Scientist: The target is an Imm48 family immunity protein from Acinetobacter.

Target sequence: MSDLLIYRENNILIVNEILELLNIDLSDTSELERQVLACFAFGVLYATGKEKGFEPAQIHALSIVNLQDSFNYSVEQAADFSGFLVDVASDEKLHKFMNAIIHCGINGYYQLNNRNYIALTENIRNILSEIKKG

Starting binder: MITLKDYVKELKKKAVANNATAEQILEMAAEIMDENPDLPEAAKPFWPAYDKFIAMSDEEFEEYKKEVFG

Predicted structure:
């Protein structure tokens, strides 16, 4: 339990750091941009969970909490979206774009961990740019 | 025996019914896991997609992104 509470706080800090690097205020984002950012953040958590040895059930619970803490989702919205992200992470056919964004988030975790902030910024901005072209 | 999907549904049901706080959600998750000690094994299929991605070279991942977003 205490490890999960520590990582709840850590997830808040990670998302805030990413938003600061991107110079993004969530209040100024479109719904699509927020979904992309939340999906990317799930990818970061996915990699963090693997590295720290968390069970998939723990990753899901932390994802619900992070969606509430960082993205201001209601408990129902967070539970629904996290459940969908868990399914998408393991099944590319379910949602090809979101699966790819989750994997970009995994890469983003390693970029952040290696302090490769230029690559991290480009990673996220390229996704946001591609979504605007669709 | 519980699946990861069954766990996801049960946690949502409990959290929504109680308008749960973040701490309560984490406690509910721990309780469901304690009640279902076989869940970690049942949830292992969650990881193969992660393992496949981590095995990709940078070039393979760039091709993947191009194929999807492209």
């Amino acid at each position: 339990m205490s490890d999960l509470l520590i990582y709840r706080e850590n997830n808040i800090l990670i998302v805030n750091e990413i938003l600061e690097l991107l110079n993004i205020d969530l209040s100024d984002t479109s719904e699509l941009e927020r979904q992309v950012l939340a999906c990317f953040a799930f990818g970061v958590l996915y990699a963090t969970g693997k590295e720290k040895g968390f069970e998939p059930a723990q990753i899901h619970a932390l994802s619900i909490v992070n969606l509430q803490d960082s993205f201001n989702y209601s408990v129902e919205q967070a539970a629904d979206f996290s459940g969908f992200l868990v399914d998408v992470a393991s099944d590319e056919k379910l949602h090809k774009f979101m699966n790819a964004i989750i994997h970009c988030g995994i890469n983003g975790y390693y970029q952040l961990n290696n302090r490769n902030y230029i690559a991290l910024t480009e990673n996220i901005r390229n996704i946001l740019s591609e979504i605007k072209k669709g | 025996m519980i699946t990861l999907k069954d766990y996801v549904k049960e946690l949502k049901k409990k959290a929504v019914a109680n308008n749960a706080t973040a701490e309560q959600i984490l406690e509910m998750a721990a309780e469901i896991m304690d009640e279902n000690p076989d869940l970690p094994e049942a949830a292992k299929p969650f990881w193969p997609a992660y393992d496949k991605f981590i095995a990709m070279s940078d070039e393979e991942f760039e091709e993947y992104k191009k194929e999807v977003f492209g």

Every structure and binding outcome here is computed, with nothing measured. What do the binder replacements A22F/I54F do in round one?

Colleague: They are predicted to weaken binding, so the start remains the baseline. In the binder's second helix, F22 meets the same target residues as alanine, R8 and V65. In its third, F54 rests against target Y110, which isoleucine only grazed. The contacts don't explain the loss.

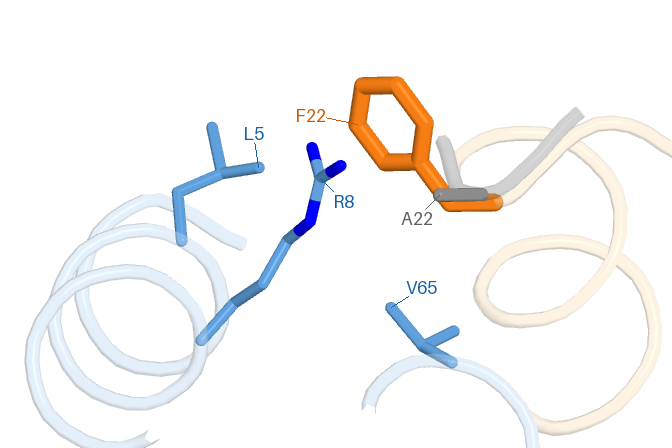
A22F beside target L5, R8 and V65, with the old side chain gray, the new one orange and target residues blue. Only one of the repeated predictions is pictured each time, with dashes for its possible hydrogen bonds; the discussion ignores those that don't recur across predictions.

Scientist: What about I2F/I54M?

Colleague: Predicted affinity rises, and this becomes the baseline. Position 2, in a binder loop, makes no lasting contact either way, while M54 settles against target Y110. Flexible methionine may fit beside that ring better than branched isoleucine, though F2 could contribute too.

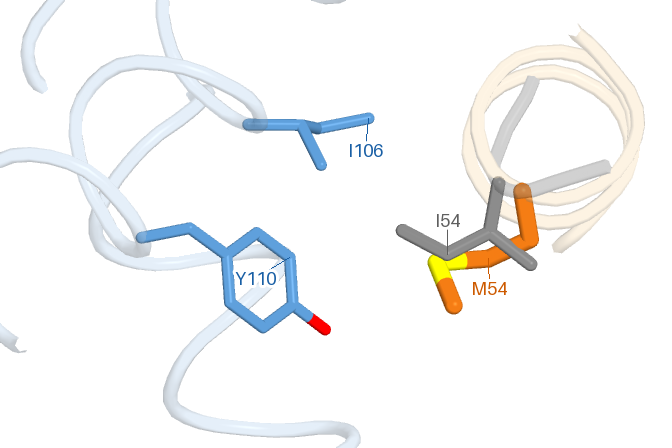
I54M with target I106 and Y110.

Scientist: Round three brings K5M/F46V/Y64F.

Colleague: That is predicted to weaken binding, and it is dropped. Binder F46, in the third helix, lies among target F42, Y46, P56, I59 and V86. Valine keeps only P56 of those side chains and adds S90, so it probably underfills this hydrophobic patch. Binder F64 lacks the hydroxyl that hydrogen-bonded to target N99 and H103, and M5 puts a nonpolar group against target D87.

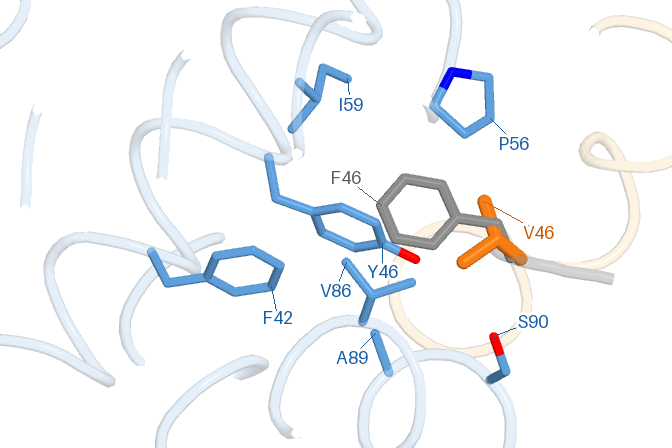
F46V among target F42, Y46, P56, I59 and V86.

Scientist: How does L11Y/E27R/M56R fare?

Colleague: Predicted affinity falls sharply, leaving the baseline unchanged. In the binder's first helix, Y11 adds target H60 to leucine's partners, A61 and I64. Binder R27 still touches target M1, and loop residue R56 gains a salt bridge to target E92 and a hydrogen bond to H103. These gains don't account for the result, although binder L4 does lose target P56.

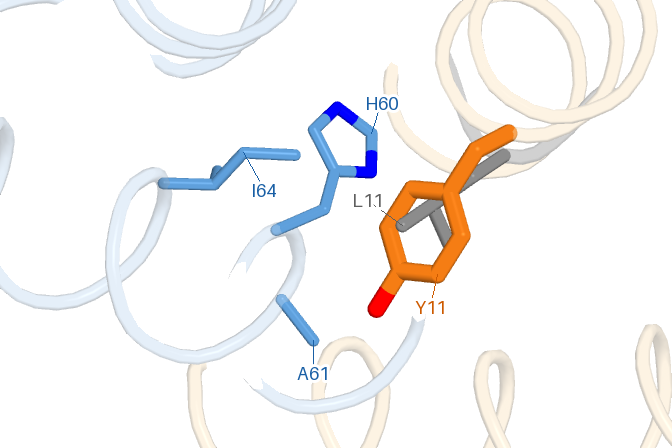
L11Y near target H60, A61 and I64.

Scientist: And F46W/Y50L, both in the third helix?

Colleague: The pair is predicted to weaken binding and isn't kept. Binder W46 spreads farther, reaching target A89 and S90. But L50 gives up tyrosine's hydrogen bonds to target E51 and Y110 and its contact with A47, K50 and I106, touching Y46, A89 and H103 instead. Losing a ring that both packs and hydrogen-bonds may outweigh tryptophan's reach.

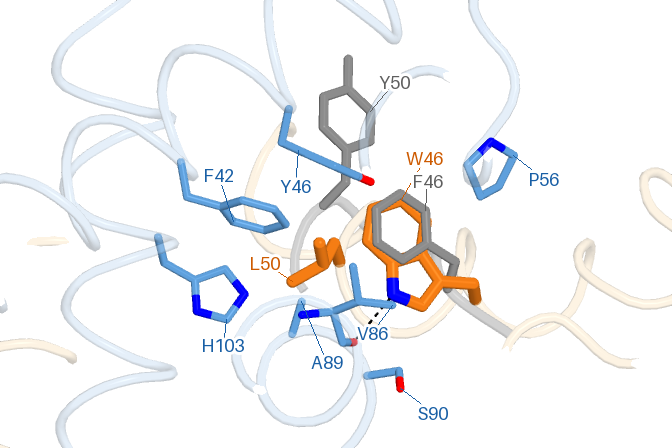
F46W/Y50L with target F42, Y46, V86, A89, S90 and H103.

Scientist: What happens with L11Y/M54K?

Colleague: Predicted affinity drops steeply, so both are discarded. Binder K54 trades contact with target Y110 for a salt bridge to E51. Y11 again adds target H60, and binder L4 again loses target P56. That repetition suggests the bulky ring displaces the first helix, though tyrosine is never tested alone.

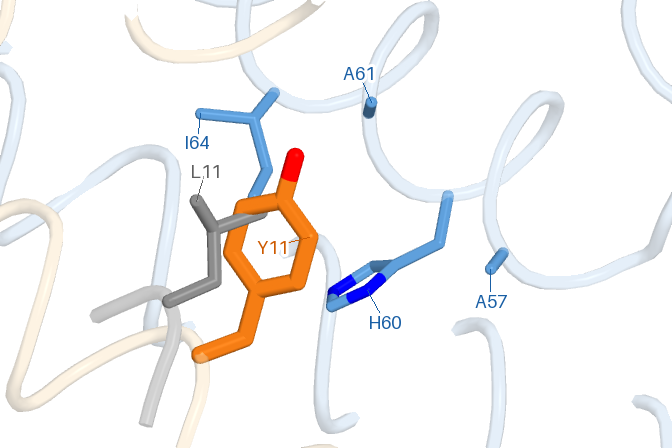
L11Y alongside target A57, H60, A61 and I64.

Scientist: Round seven tries A22Y/A49W.

Colleague: Binding is predicted to weaken, and the baseline stands. Binder Y22 gains target L5 and a hydrogen bond to R8. In the third helix, however, A49 sits close enough for hydrogen bonds involving the backbone with target Y46, A89 and H103. Tryptophan reaches S90 and E92 but loses those bonds, perhaps by holding the chains apart.

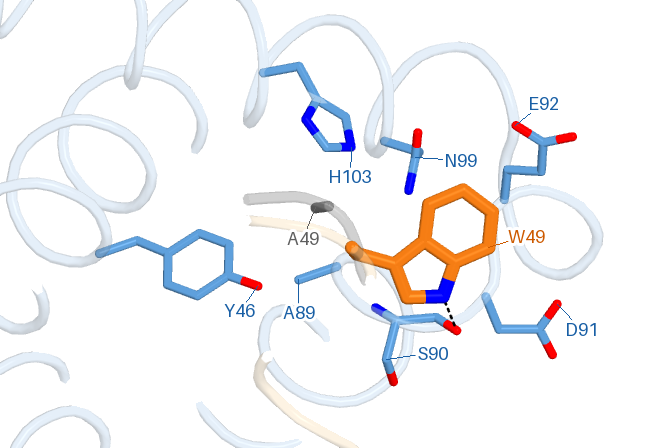
A49W with target Y46, A89, S90, E92 and H103.

Scientist: What comes of L11V/A43S?

Colleague: These are predicted to strengthen binding, and both join the baseline. Binder V11 touches target H60 instead of A61 and I64, while S43, like alanine, lies against target P56. Binder A49 also picks up target S90. A smaller residue at 11 may let the helices settle better, but the contacts offer no clear cause.

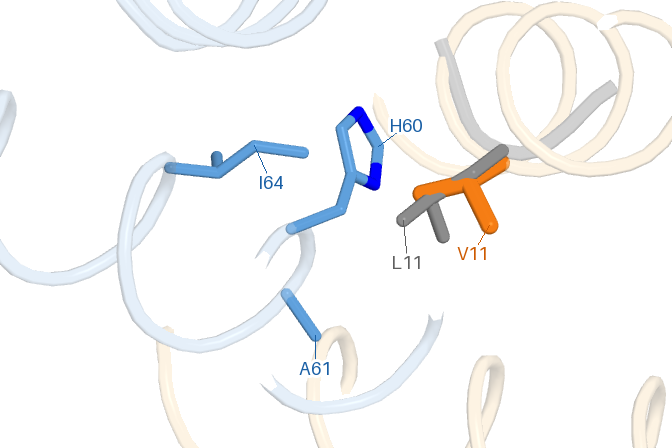
L11V beside target H60, A61 and I64.

Scientist: Then Y7F/A55S/F69L?

Colleague: Up goes the predicted affinity, making this the new baseline. Binder F7 loses a hydrogen bond to the backbone of target A57 but stays against A57 and H60. S55 has no stable partner. In the fourth helix, L69 keeps target F97 and A100 while releasing I101, I127 and E130. Meanwhile, binder F46 gains target F42, I59 and A89 relative to the previous baseline, so better central seating may outweigh losses at the edges.

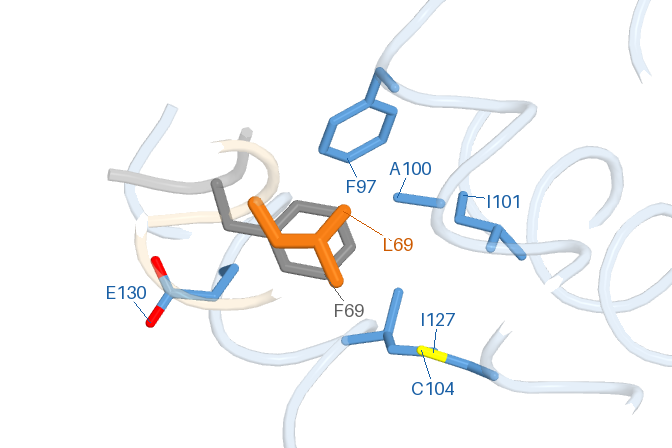
F69L with target F97, A100, I101, I127 and E130.

Scientist: Where does L26H/F46Y leave things?

Colleague: With a large fall in predicted affinity and the same baseline. Binder L26, in the second helix, nestles among target M1, L4, A61, L62 and V65, whereas histidine merely brushes L4. Tyrosine at binder position 46 loses target F42, I59 and A89. Both replacements bring polar groups to greasy surfaces, a plausible cost.

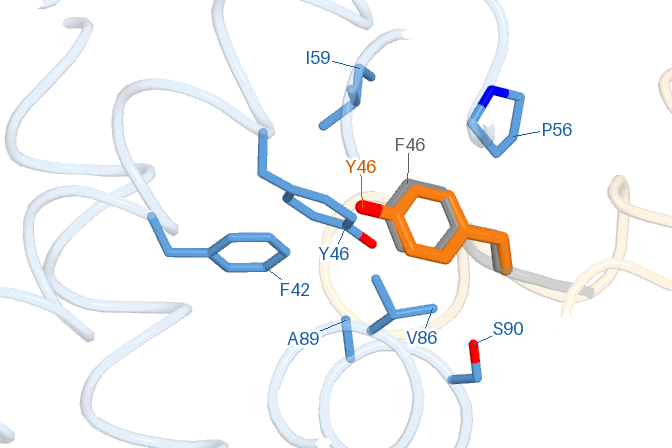
F46Y among target F42, Y46, I59, V86 and A89.

Scientist: And F46Y/F61N?

Colleague: This is predicted to weaken binding greatly and is set aside. The binder's new tyrosine retains only target V86, again suggesting its hydroxyl fits poorly. In the fourth helix, F61 covered target H103, C104 and N107, and asparagine offers just a hydrogen bond to H103.

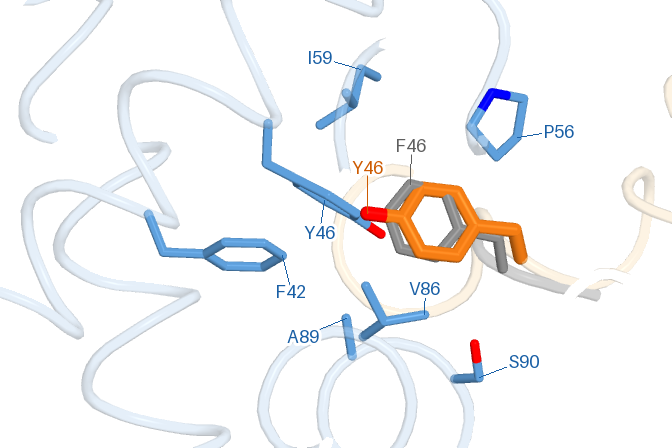
F46Y with target F42, Y46, P56, I59 and V86.

Scientist: Round twelve is Y64E/L69M.

Colleague: Predicted affinity is essentially unchanged, so the baseline stays. Binder E64 keeps target A100 and a hydrogen bond to H103 but loses the one to N99. M69 exchanges target A100 for I101, I127 and E130. Either this end of the binder is tolerant or the effects cancel.

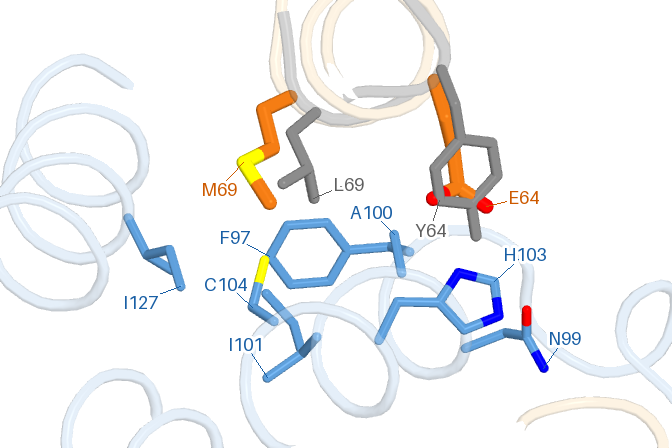
Y64E/L69M near target F97, N99, A100, I101, H103 and I127.

Scientist: What does M33E/M54G do?

Colleague: It is predicted to weaken binding substantially and isn't carried forward. Binder M33 spans target E55, A57 and Q58. Glutamate keeps only A57 and may be repelled by E55. G54 gives up what is by now only a faint contact with target Y110, and glycine could also loosen the binder's third helix.

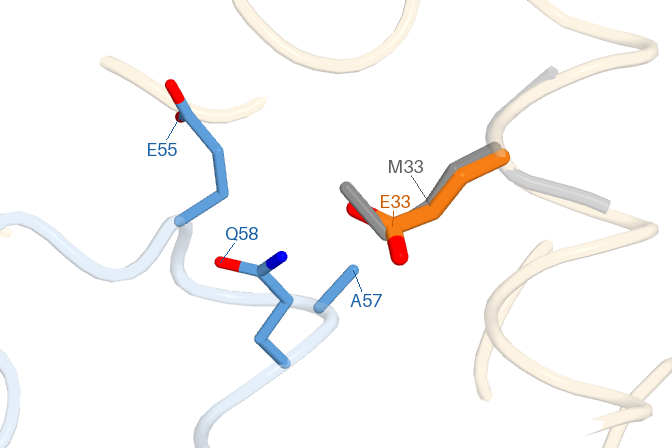
M33E beside target E55, A57 and Q58.

Scientist: How about K12S/F53L/M54E?

Colleague: Predicted affinity falls a long way, and none is retained. Binder S12 loses lysine's salt bridge to target D80. F53 lay across target H103, I106, N107 and Y110, whereas leucine turns to A89 and I102, with a backbone-mediated bond to H103. Binder E54 engages target Y46 and K50, but the whole binder shifts, so these new contacts may reflect a poorer placement.

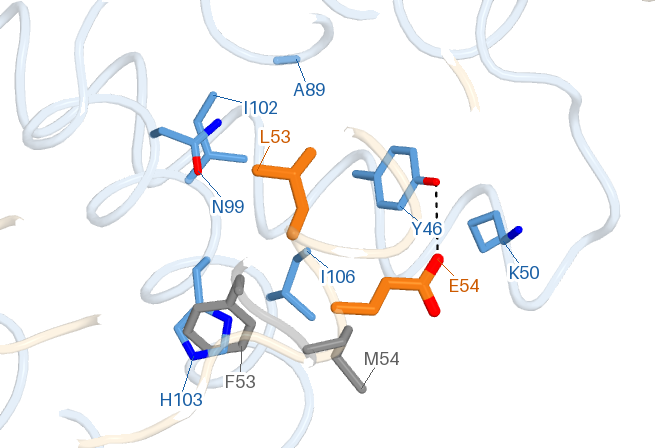
F53L/M54E with target Y46, K50, A89, I102, H103 and I106, the old binder overlaid on the new pose.

Scientist: What follows from W47D/M56K/Y64H?

Colleague: A big drop in predicted affinity, so the baseline holds. Binder W47 covers target Y46, K50, P56 and I59. Aspartate offers only a salt bridge to K50, probably poor compensation for so much buried surface. Binder H64 loses tyrosine's hydrogen bonds, and K56, like methionine, hardly reaches target H103.

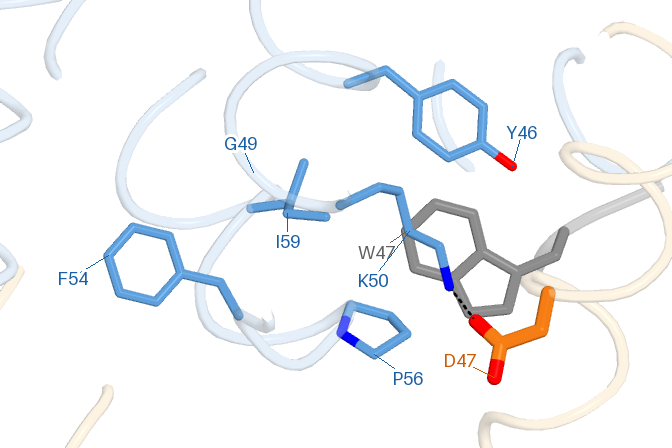
W47D with target Y46, K50, P56 and I59.

Scientist: And L26F/F53I?

Colleague: Together they are predicted to weaken binding markedly, and both are dropped. Binder F26 trades target M1 for L5 and R8, while I53 keeps only target H103, losing I106, N107 and Y110. As with leucine at 53, an aliphatic side chain seems unable to cover the ring's footprint, though F26 may share the blame.

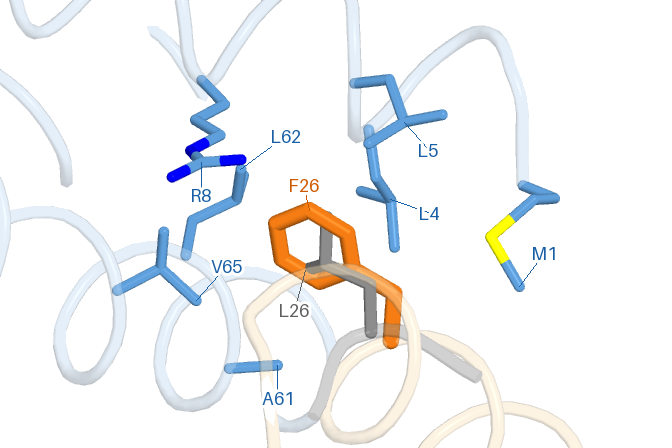
L26F among target M1, L4, L5, R8, A61, L62 and V65.

Scientist: Round seventeen has L39M/A49V/K65N.

Colleague: Predicted affinity declines steeply, and the baseline is kept. Binder position 39 only skims target A57 either way, and N65 largely withdraws from target C104. Binder V49 touches target Y46, A89 and H103 but loses the backbone hydrogen bonds seen with alanine. Even valine may be too big here.

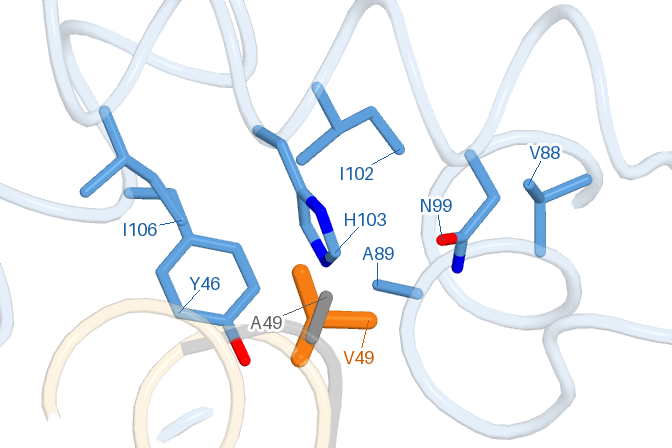
A49V beside target Y46, A89 and H103.

Scientist: What about P40S/A49D?

Colleague: They are predicted to weaken binding and are left out. Binder S40 hydrogen-bonds to target E55, where proline simply rested. D49 loses the backbone bonds and scarcely contacts target H103, and binder F46 slips from target F42 and I59. Again, outgrowing alanine appears to disturb the close fit.

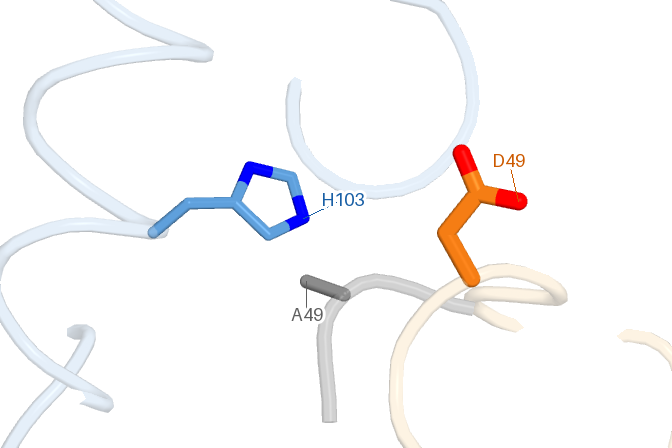
A49D near target H103, with the old binder overlaid on the new pose.

Scientist: Which design comes out best overall?

Colleague: The round nine baseline, carrying I2F/Y7F/L11V/A43S/I54M/A55S/F69L. It is predicted to bind far more strongly than the start, with a confidently modelled interface.

Final binder: MFTLKDFVKEVKKKAVANNATAEQILEMAAEIMDENPDLPEASKPFWPAYDKFMSMSDEEFEEYKKEVLG

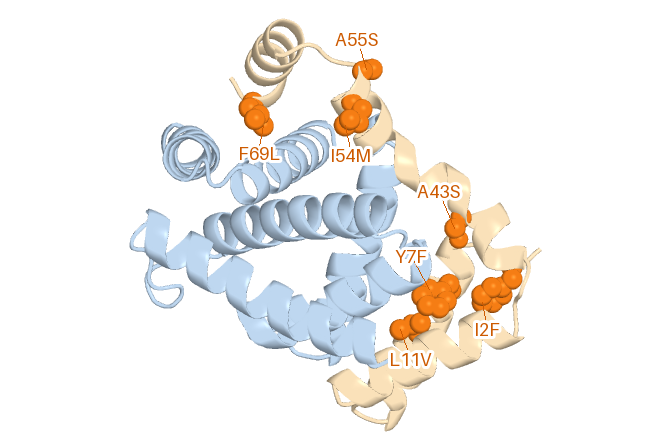
The final complex, with the target pale blue, the binder pale orange and side chains that differ from the start as orange spheres.

Scientist: So what does this target want from a binder?

Colleague: Since the replacements come in groups, each preference is an inference. The predictions favor an aromatic third helix on the binder: F46 and W47 over the hydrophobic patch around target Y46, P56 and I59, Y50 hydrogen-bonding to target E51 and Y110, and F53 across target H103 to Y110. Among them, tiny A49 lets the backbone come close.

On the flanks, they favor binder L26 by target L62 and V65, M33 by target A57 and Q58, F61 by target C104, and K12 paired with target D80. Compact residues suit binder positions 11 and 22, and methionine suits 54, while 64 and 69 seem more forgiving.

They argue against enlarging binder position 49, placing tyrosine at 11 or 46, shrinking the central rings, or trading broad hydrophobic contact for a salt bridge.